# An antibody Fv against a DUF5745 domain

The target is a DUF5745 domain-containing protein from the alga Emiliania huxleyi, possibly a single domain of it. The site combines short stretches of helix with exposed loops.

Target sequence: MSTTQIALDRINAVLNAAGLDDTIFSLRDANSSLFLLLFKKLFARTLPGVQAAPVGEQEHAANYEVLLRAIGDDVLGMDLSHLSPTQLAAGELAPLCNLAEIFSE

Starting antibody, with each chain numbered sequentially: VH: QVQLKESGPGILQPSQTLSLTCSFSGFSDSENVPGVSWIRQPSGKGLEWLAHIFYSEKKYYNPSLKSRLKISKDTSNNQVFLKITSVDTADTATYYCVQMDDDYWGQGTSVTVSS VL: DIVLTQSPGSLAVSLGQRATISCRASESLNQFNLVRTHWYQQKPGQPPKLLIYRDYVRASGIPDRFSGSGSRTDFTLTINPVEADDVATYYCQQAYKMPPTFGAGTKLEIK

The two are predicted to dock like this:
């Protein structure tokens, strides 16, 4: 388990390593589009069924659902059922910290 | 219960170095000094981000001011510092230290650079 | 730097009515809508206070009469209904590209 500050530093390091010019000052600044772009850069894969310009909480949550399935089932073979797409879209810090840690590994 | 408090010189003359201190209280762990930004606001005007120092001590500066800015921290005293070299009247503003993750702002410290 | 253009510059609204403030970013998004905006309220003599982050999420303790919407380059803060305590200047801030930048502000007054 890591603090919000450590998770923030980790996700920014991963963003830099992926060649993205995005820096966030809070994990609450990360939206589904950021994580989807990071997934694409790190795994060189496109995900079908994502909204390229999501509007509002529901479309962001739908994007998180696609992302989490791809990470858990297709890439890592991990059970990610503890991460809620709706909580991520609502900006809840605990699941955002967990998602950031997954990307830093 | 977290509080940030800025301190500075109040008044400077052009060409001097502005030294600002942000002091923190209310954090439970001595090793958990948060990331901090400095933001300034000239009287009656908008906000300008200056610099940020992360928990890891990685530092970022506004490119328009980068050659004049130095940010640092002293974890043992719960303080973050900002220095602005070669000030002029355009640096007159209220200066805030901000923990943006939880939206904690200090009350601001007024700095006047008089010719 | 990303320029944020707020409109209107000032706004007078009767108590109980709706106020709408817009913020437009100078640069278009890539295909994933990476521009994220935050909204702050500032009353005279006080530091700014976060109202809305990431376009639509209310900060802790912010009543639901404040809402945010938009995507890509166009973002809106809505206050409905407007109350006397809402007299303030409102700023949008972008969290997409370094350096973070703010709009020039919108003054809200009660008529």
């Amino acid at each position: 388990m890591s603090t919000t500050q450590i998770a923030l530093d980790r996700i920014n390091a991963v963003l830099n390593a992926a060649g993205l010019d995005d820096t966030i000052f809070s994990l609450r600044d990360a939206n589904s589009s950021l994580f989807l772009l990071l997934f694409k850069k790190l795994f060189a894969r496109t995900l079908p069924g994502v909204q390229a310009a999501p509007v509002g909480e529901q479309e962001h949550a739908a994007n998180y659902e696609v992302l989490l399935r791809a990470i858990g089932d297709d890439v890592l073979g991990m059970d990610l059922s503890h991460l809620s797409p709706t909580q991520l879209a609502a900006g809840e810090l605990a699941p955002l910290c967990n998602l950031a840690e997954i990307f830093s590994e | 219960q977290v509080q940030l408090k800025e301190s500075g010189p109040g008044i400077l003359q052009p060409s001097q170095t502005l030294s600002l201190t942000c002091s923190f209280s209310g954090f439970s762990d001595s090793e958990n000094v948060p990331g901090v930004s400095w933001i300034r606001q000239p009287s009656g005007k908008g906000l300008e981000w200056l610099a940020h120092i992360f928990y890891s001590e990685k530092k970022y500066y506004n490119p328009s001011l980068k050659s004049r800015l130095k940010i640092s921290k002293d974890t043992s005293n719960n303080q973050v510092f900002l220095k602005i070299t070669s000030v002029d009247t355009a640096d007159t503003a209220t200066y805030y230290c901000v923990q943006m993750d939880d939206d904690y702002w200090g009350q601001g410290t007024s700095v006047t650079v008089s010719s | 730097d990303i320029v944020l253009t707020q409109s209107p510059g000032s706004l007078a609204v009767s108590l109980g009515q709706r106020a709408t403030i817009s913020c437009r970013a100078s640069e278009s998004l890539n295909q994933f809508n990476l521009v994220r905006t935050h909204w702050y309220q500032q009353k005279p003599g006080q530091p700014p206070k976060l109202l809305i982050y990431r376009d639509y999420v209310r900060a802790s303790g912010i009543p639901d009469r404040f809402s945010g919407s938009g995507s890509r380059t166009d973002f809106t803060l809505t206050i409905n209904p407007v109350e006397a305590d809402d007299v303030a200047t409102y700023y949008c801030q972008q969290a997409y590209k370094m350096p973070p930048t703010f709009g020039a502000g919108t003054k809200l007054e009660i008529k």

No binding was measured, and every structure and outcome here is a computer prediction.

## The heavy loops and light CDR-L1

The first trial made heavy Asp102Asn, at a CDR-H3 residue with no steady target contact. Predicted affinity was essentially unchanged. The asparagine also stayed clear, so the charge seemed unimportant.

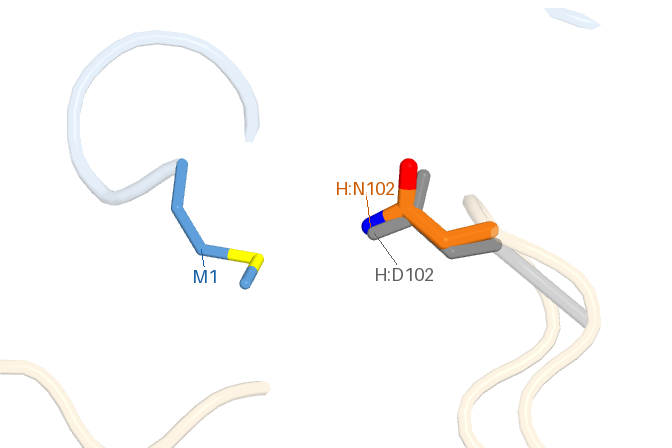
Heavy Asp102Asn near target Met1, with the old side chain gray, the new one orange and the target blue. Throughout, dashed lines are the polar contacts of just the one model drawn; the description keeps to bonds found in a majority of the models.

Heavy Tyr60Phe/light Gln31Ser altered a CDR-H2 ring lying against target Thr23 and a CDR-L1 residue grazing target Lys40. Predicted affinity held level. The phenylalanine added target Phe25, while the serine made no steady contact and heavy Ser56 lost a hydrogen bond to target Asp9, perhaps an even trade.

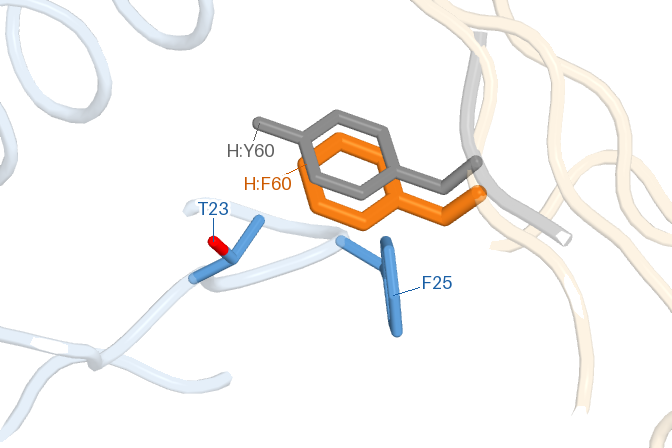
Heavy Tyr60Phe with target Thr23 and Phe25.

Light Asn33Lys/Tyr96Ile replaced residues that only brushed the target, the first around Ser33 and Ala53, the second at Asp21 and Asp22. Modelled binding stayed similar. The lysine formed a salt bridge with target Asp21, but light Arg36 lost its bridge to target Asp22, possibly cancelling the gain. The isoleucine remained marginal.

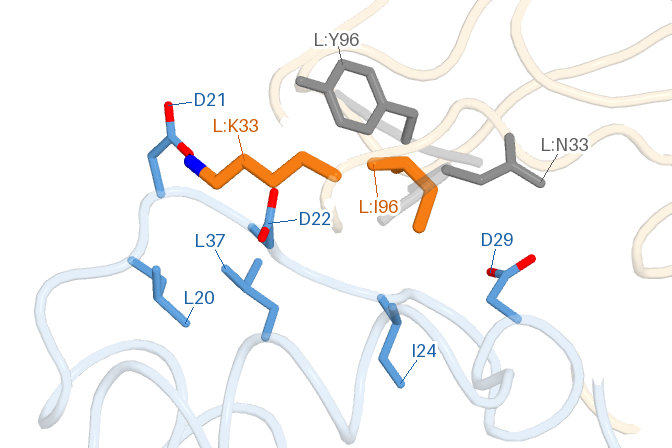
Light Asn33Lys/Tyr96Ile near target Asp21, Asp22 and Leu37, with the old binder laid onto the new pose.

## Light CDR-L2 and heavy CDR-H2

Light Leu34Pro/Tyr56Glu came next. The leucine had touched target Ser33, Leu34 and Leu37. The tyrosine, in CDR-L2, had rested against target Gly56, Glu57 and His60 and hydrogen-bonded to the Ala89 backbone. Predicted affinity hardly moved. The proline kept only target Ser33 and the glutamate skimmed Gly56, but new CDR-H3 hydrogen bonds to target Ser26, Leu27 and Arg28 may have compensated.

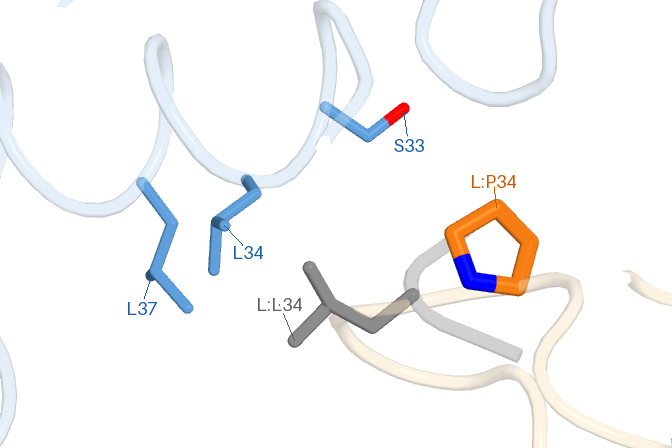
Light Leu34Pro with target Ser33, Leu34 and Leu37.

Light Gln31Leu/Tyr56Val changed the glutamine near target Lys40 and the same tyrosine. This variant was expected to be a weaker binder. The leucine reached target Asp22, but the valine made no steady contact, probably being too short to replace the ring and unable to supply its hydrogen bond.

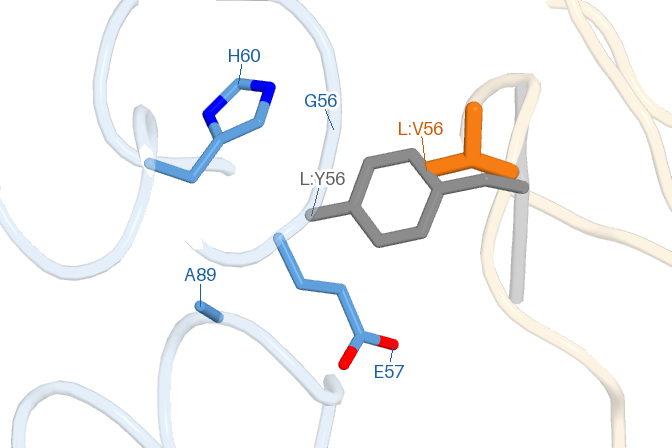
Light Tyr56Val with target Gly56, Glu57, His60 and Ala89.

Heavy Tyr55Ser/Tyr60Phe changed CDR-H2 rings that lay against target Gln5 and Ile6, and against Thr23, respectively. Predicted affinity rose, and the pair entered the running best. The serine kept target Gln5, the phenylalanine kept Thr23, and light Asn33 settled against target Ala53. Less bulk beside the target's first helix may have eased the fit, though neither change was tested alone.

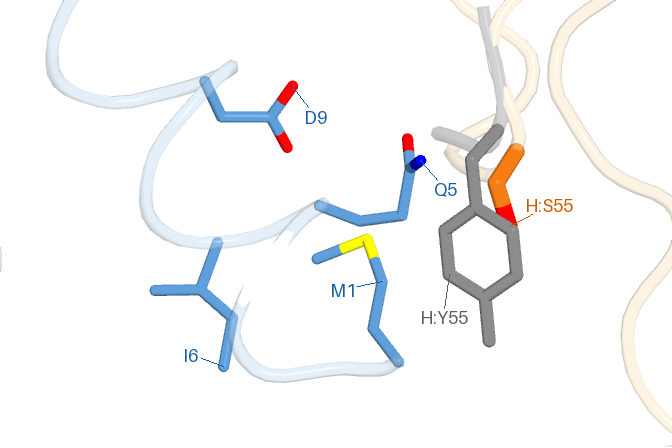
Heavy Tyr55Ser with target Met1, Gln5, Ile6 and Asp9.

Light Tyr56Glu was then tried alone, removing the ring from target Gly56, Glu57, His60 and Ala89. Predicted affinity fell sharply, and the complex could not be modelled reliably. Lost packing and a negative charge near target Glu57 were plausible causes. The glutamate's earlier tolerance evidently depended on context, whether the accompanying proline or the original heavy chain.

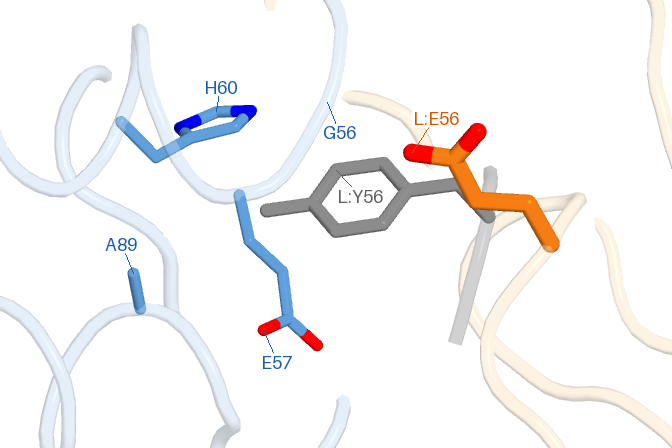
Light Tyr56Glu with target Gly56, Glu57, His60 and Ala89.

## Around the target's Asp21–Leu37 stretch

Light Phe32Tyr added a hydroxyl to a CDR-L1 ring touching target Leu37. Expected binding was much the same. The tyrosine preserved that contact, suggesting that the hydroxyl was accommodated but had little to do.

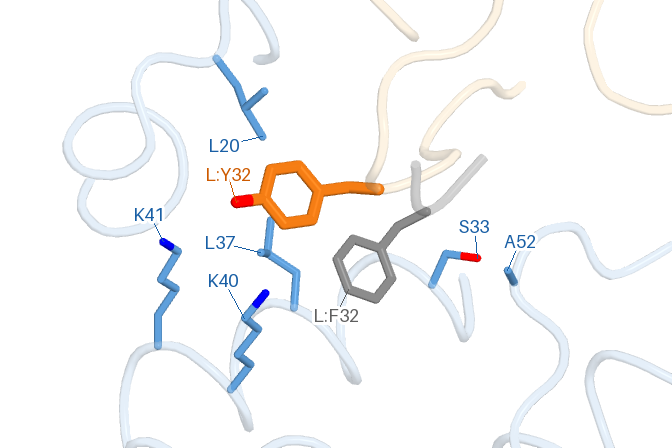
Light Phe32Tyr with target Ser33, Leu37 and Lys40.

Heavy Ser55Leu/light Tyr56Asp replaced the serine against target Gln5 and the tyrosine beside target Glu57 and His60. The result was expected to be a far weaker binder. No trustworthy pose emerged. An acid near target Glu57 may again have been costly, but the leucine's share could not be separated.

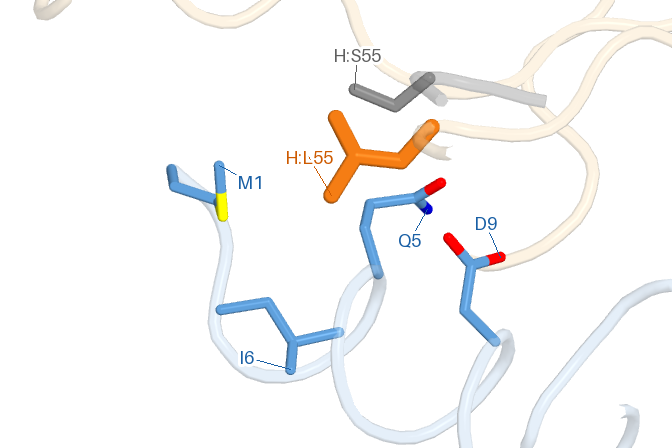
Heavy Ser55Leu with target Met1, Gln5, Ile6 and Asp9.

Light Arg36Lys/Tyr96Lys changed the tyrosine skirting target Asp21 and Asp22, along with a well-connected arginine. That arginine formed a salt bridge with target Asp22, hydrogen-bonded to the Asp29 backbone and lay against Asn31. Predicted affinity fell steeply, leaving no dependable structure. Lysine retains the charge but lacks arginine's flat, branched set of hydrogen-bond donors, a possible explanation, although the second lysine could also have contributed.

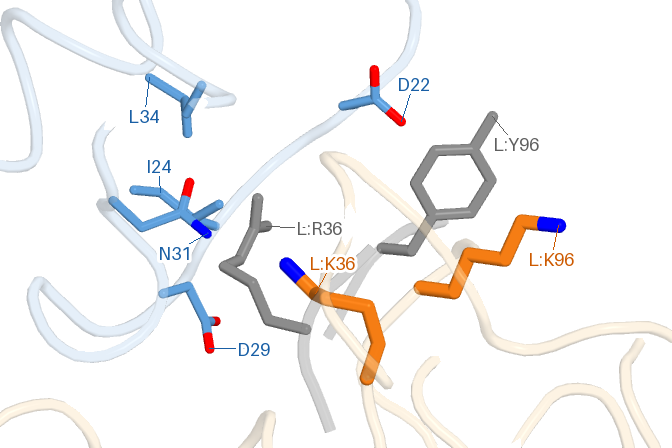
Light Arg36Lys/Tyr96Lys with target Asp22, Asp29 and Asn31.

Heavy Phe60Ser/Asp102Asn removed the ring on target Thr23 and neutralized an aspartate now grazing target Arg28. The variant was expected to be a stronger binder and became the running best. The serine made no steady contact, the asparagine still grazed target Arg28, and light Met98 gained target Asp21. Room for neighbouring CDR-L3 to settle might have helped, but the contacts did not clearly explain the gain.

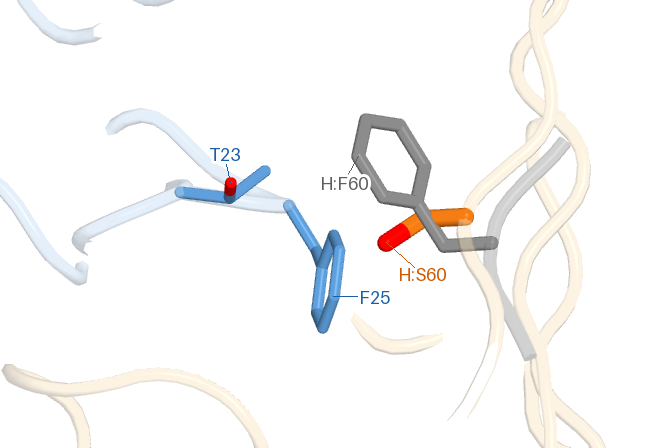
Heavy Phe60Ser with target Thr23 and Phe25.

## The rim of the interface

Heavy Ser55Leu/light Asn33Val replaced polar residues. The serine now hydrogen-bonded to target Gln5, while the asparagine touched target Ala53 and made a backbone hydrogen bond to Ser33. Predicted affinity fell a long way. The leucine touched target Gln5 and Ile6, as the original tyrosine had, and the valine touched target Ser33. Neither kept its predecessor's hydrogen bond, and the returning bulk may have shifted the fit.

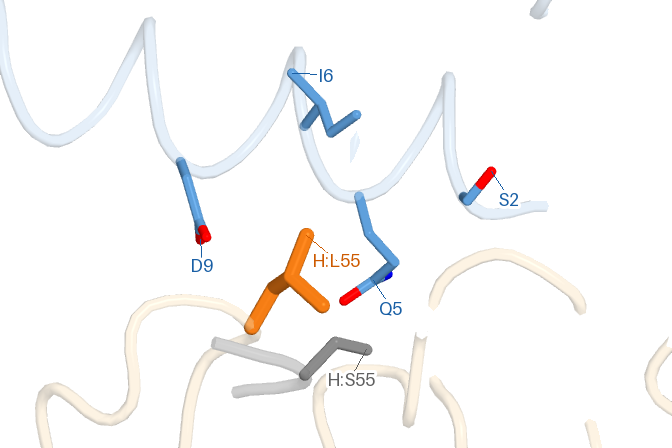
Heavy Ser55Leu with target Ser2, Gln5, Ile6 and Asp9.

Light Gln31Ser, now alone, shortened a residue with no steady target contact. Predicted affinity stayed about level. The serine was equally detached, consistent with a position facing solvent.

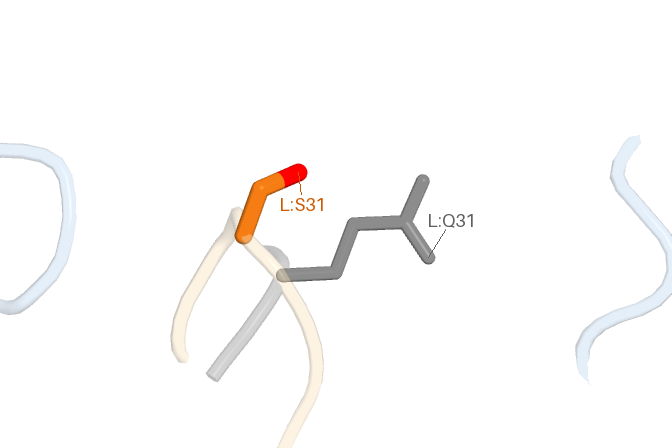
Light Gln31Ser, with no target residue close enough to draw.

Light Tyr53Ser removed a framework ring that lay against target Arg28 and hydrogen-bonded to the Gly91 backbone. Predicted affinity rose, and the change joined the running best. The serine only grazed target Arg28, but light Leu34 gained target Leu37 and light Arg72 gained target Ala53. The smaller residue may have let the light chain sit closer elsewhere.

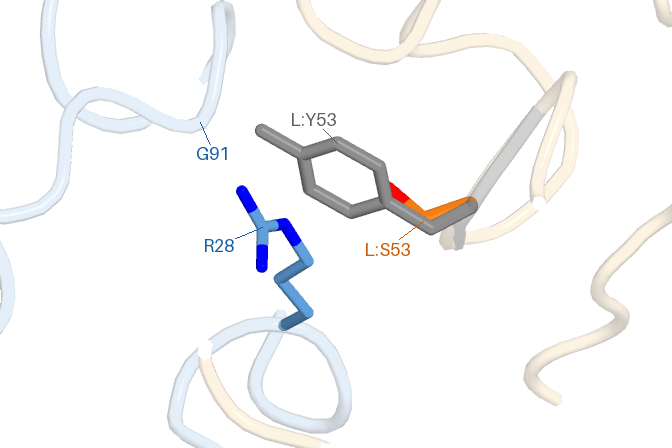
Light Tyr53Ser with target Arg28 and Gly91.

Light Tyr56Lys put a positive charge in place of the ring against target Gly56, Glu57, His60 and Ala89. This was expected to be a much weaker binder, and its placement was uncertain. With both charges faring poorly, the ring's shape and its hydrogen bond to the target backbone probably mattered more than charge pairing with Glu57.

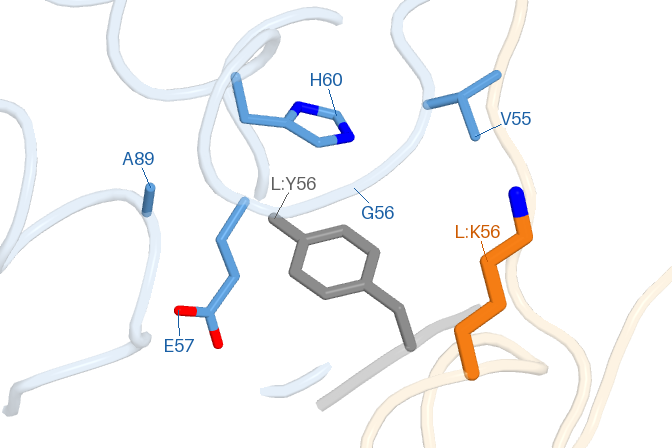
Light Tyr56Lys with target Gly56, Glu57, His60 and Ala89.

Heavy Ser55Arg/Ser56Asn enlarged serines that both touched target Met1 and hydrogen-bonded to target Gln5 and Asp9, respectively. Predicted affinity fell heavily. The arginine formed a salt bridge with target Asp9, but the asparagine scarcely reached it, and light Met98 lost its backbone hydrogen bond with target Asp21. Larger side chains here may have disturbed the wider interface.

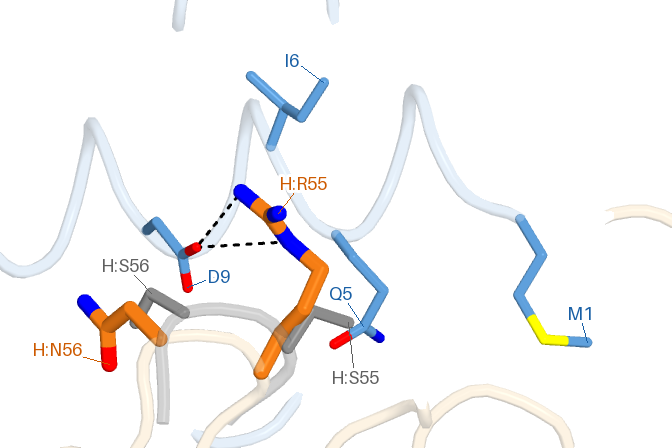
Heavy Ser55Arg/Ser56Asn with target Met1, Gln5 and Asp9.

## The assembled interface

The best design carried heavy Tyr55Ser/Tyr60Ser/Asp102Asn and light Tyr53Ser. It was expected to be a far stronger binder than the start, and its interface was confidently modelled.

Final sequence: VH: QVQLKESGPGILQPSQTLSLTCSFSGFSDSENVPGVSWIRQPSGKGLEWLAHIFSSEKKSYNPSLKSRLKISKDTSNNQVFLKITSVDTADTATYYCVQMDNDYWGQGTSVTVSS VL: DIVLTQSPGSLAVSLGQRATISCRASESLNQFNLVRTHWYQQKPGQPPKLLISRDYVRASGIPDRFSGSGSRTDFTLTINPVEADDVATYYCQQAYKMPPTFGAGTKLEIK

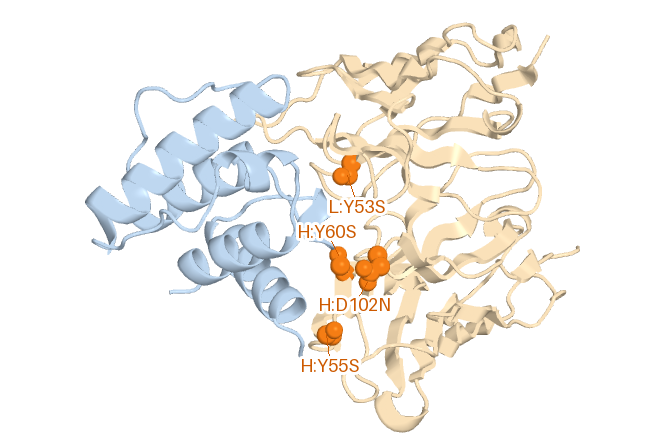
The final complex, with the target pale blue, the binder pale orange and the changed side chains as orange spheres.

The predictions favor aromatic and hydrophobic cover for target Phe25, supplied by heavy Trp49, His52 and Phe54 and light Met98 and Pro100, none of which was varied. Target Leu37 was similarly met by light Phe32, where tyrosine also served, and light Leu34. The target's Asp22–Asn31 stretch called for hydrogen-bond donors, provided by light Arg36 and the unvaried light His38 and Arg54. Light position 56 favored tyrosine, spanning target Gly56, Glu57, His60 and Ala89.

Elsewhere the predictions favor small polar residues: serine at light 53 and, on the evidence of paired changes, at heavy 55, 56 and 60. They argue against bulk beside target Gln5 and Asp9, against replacing light Tyr56 or Arg36, and against assuming that a new salt bridge improves the whole interface.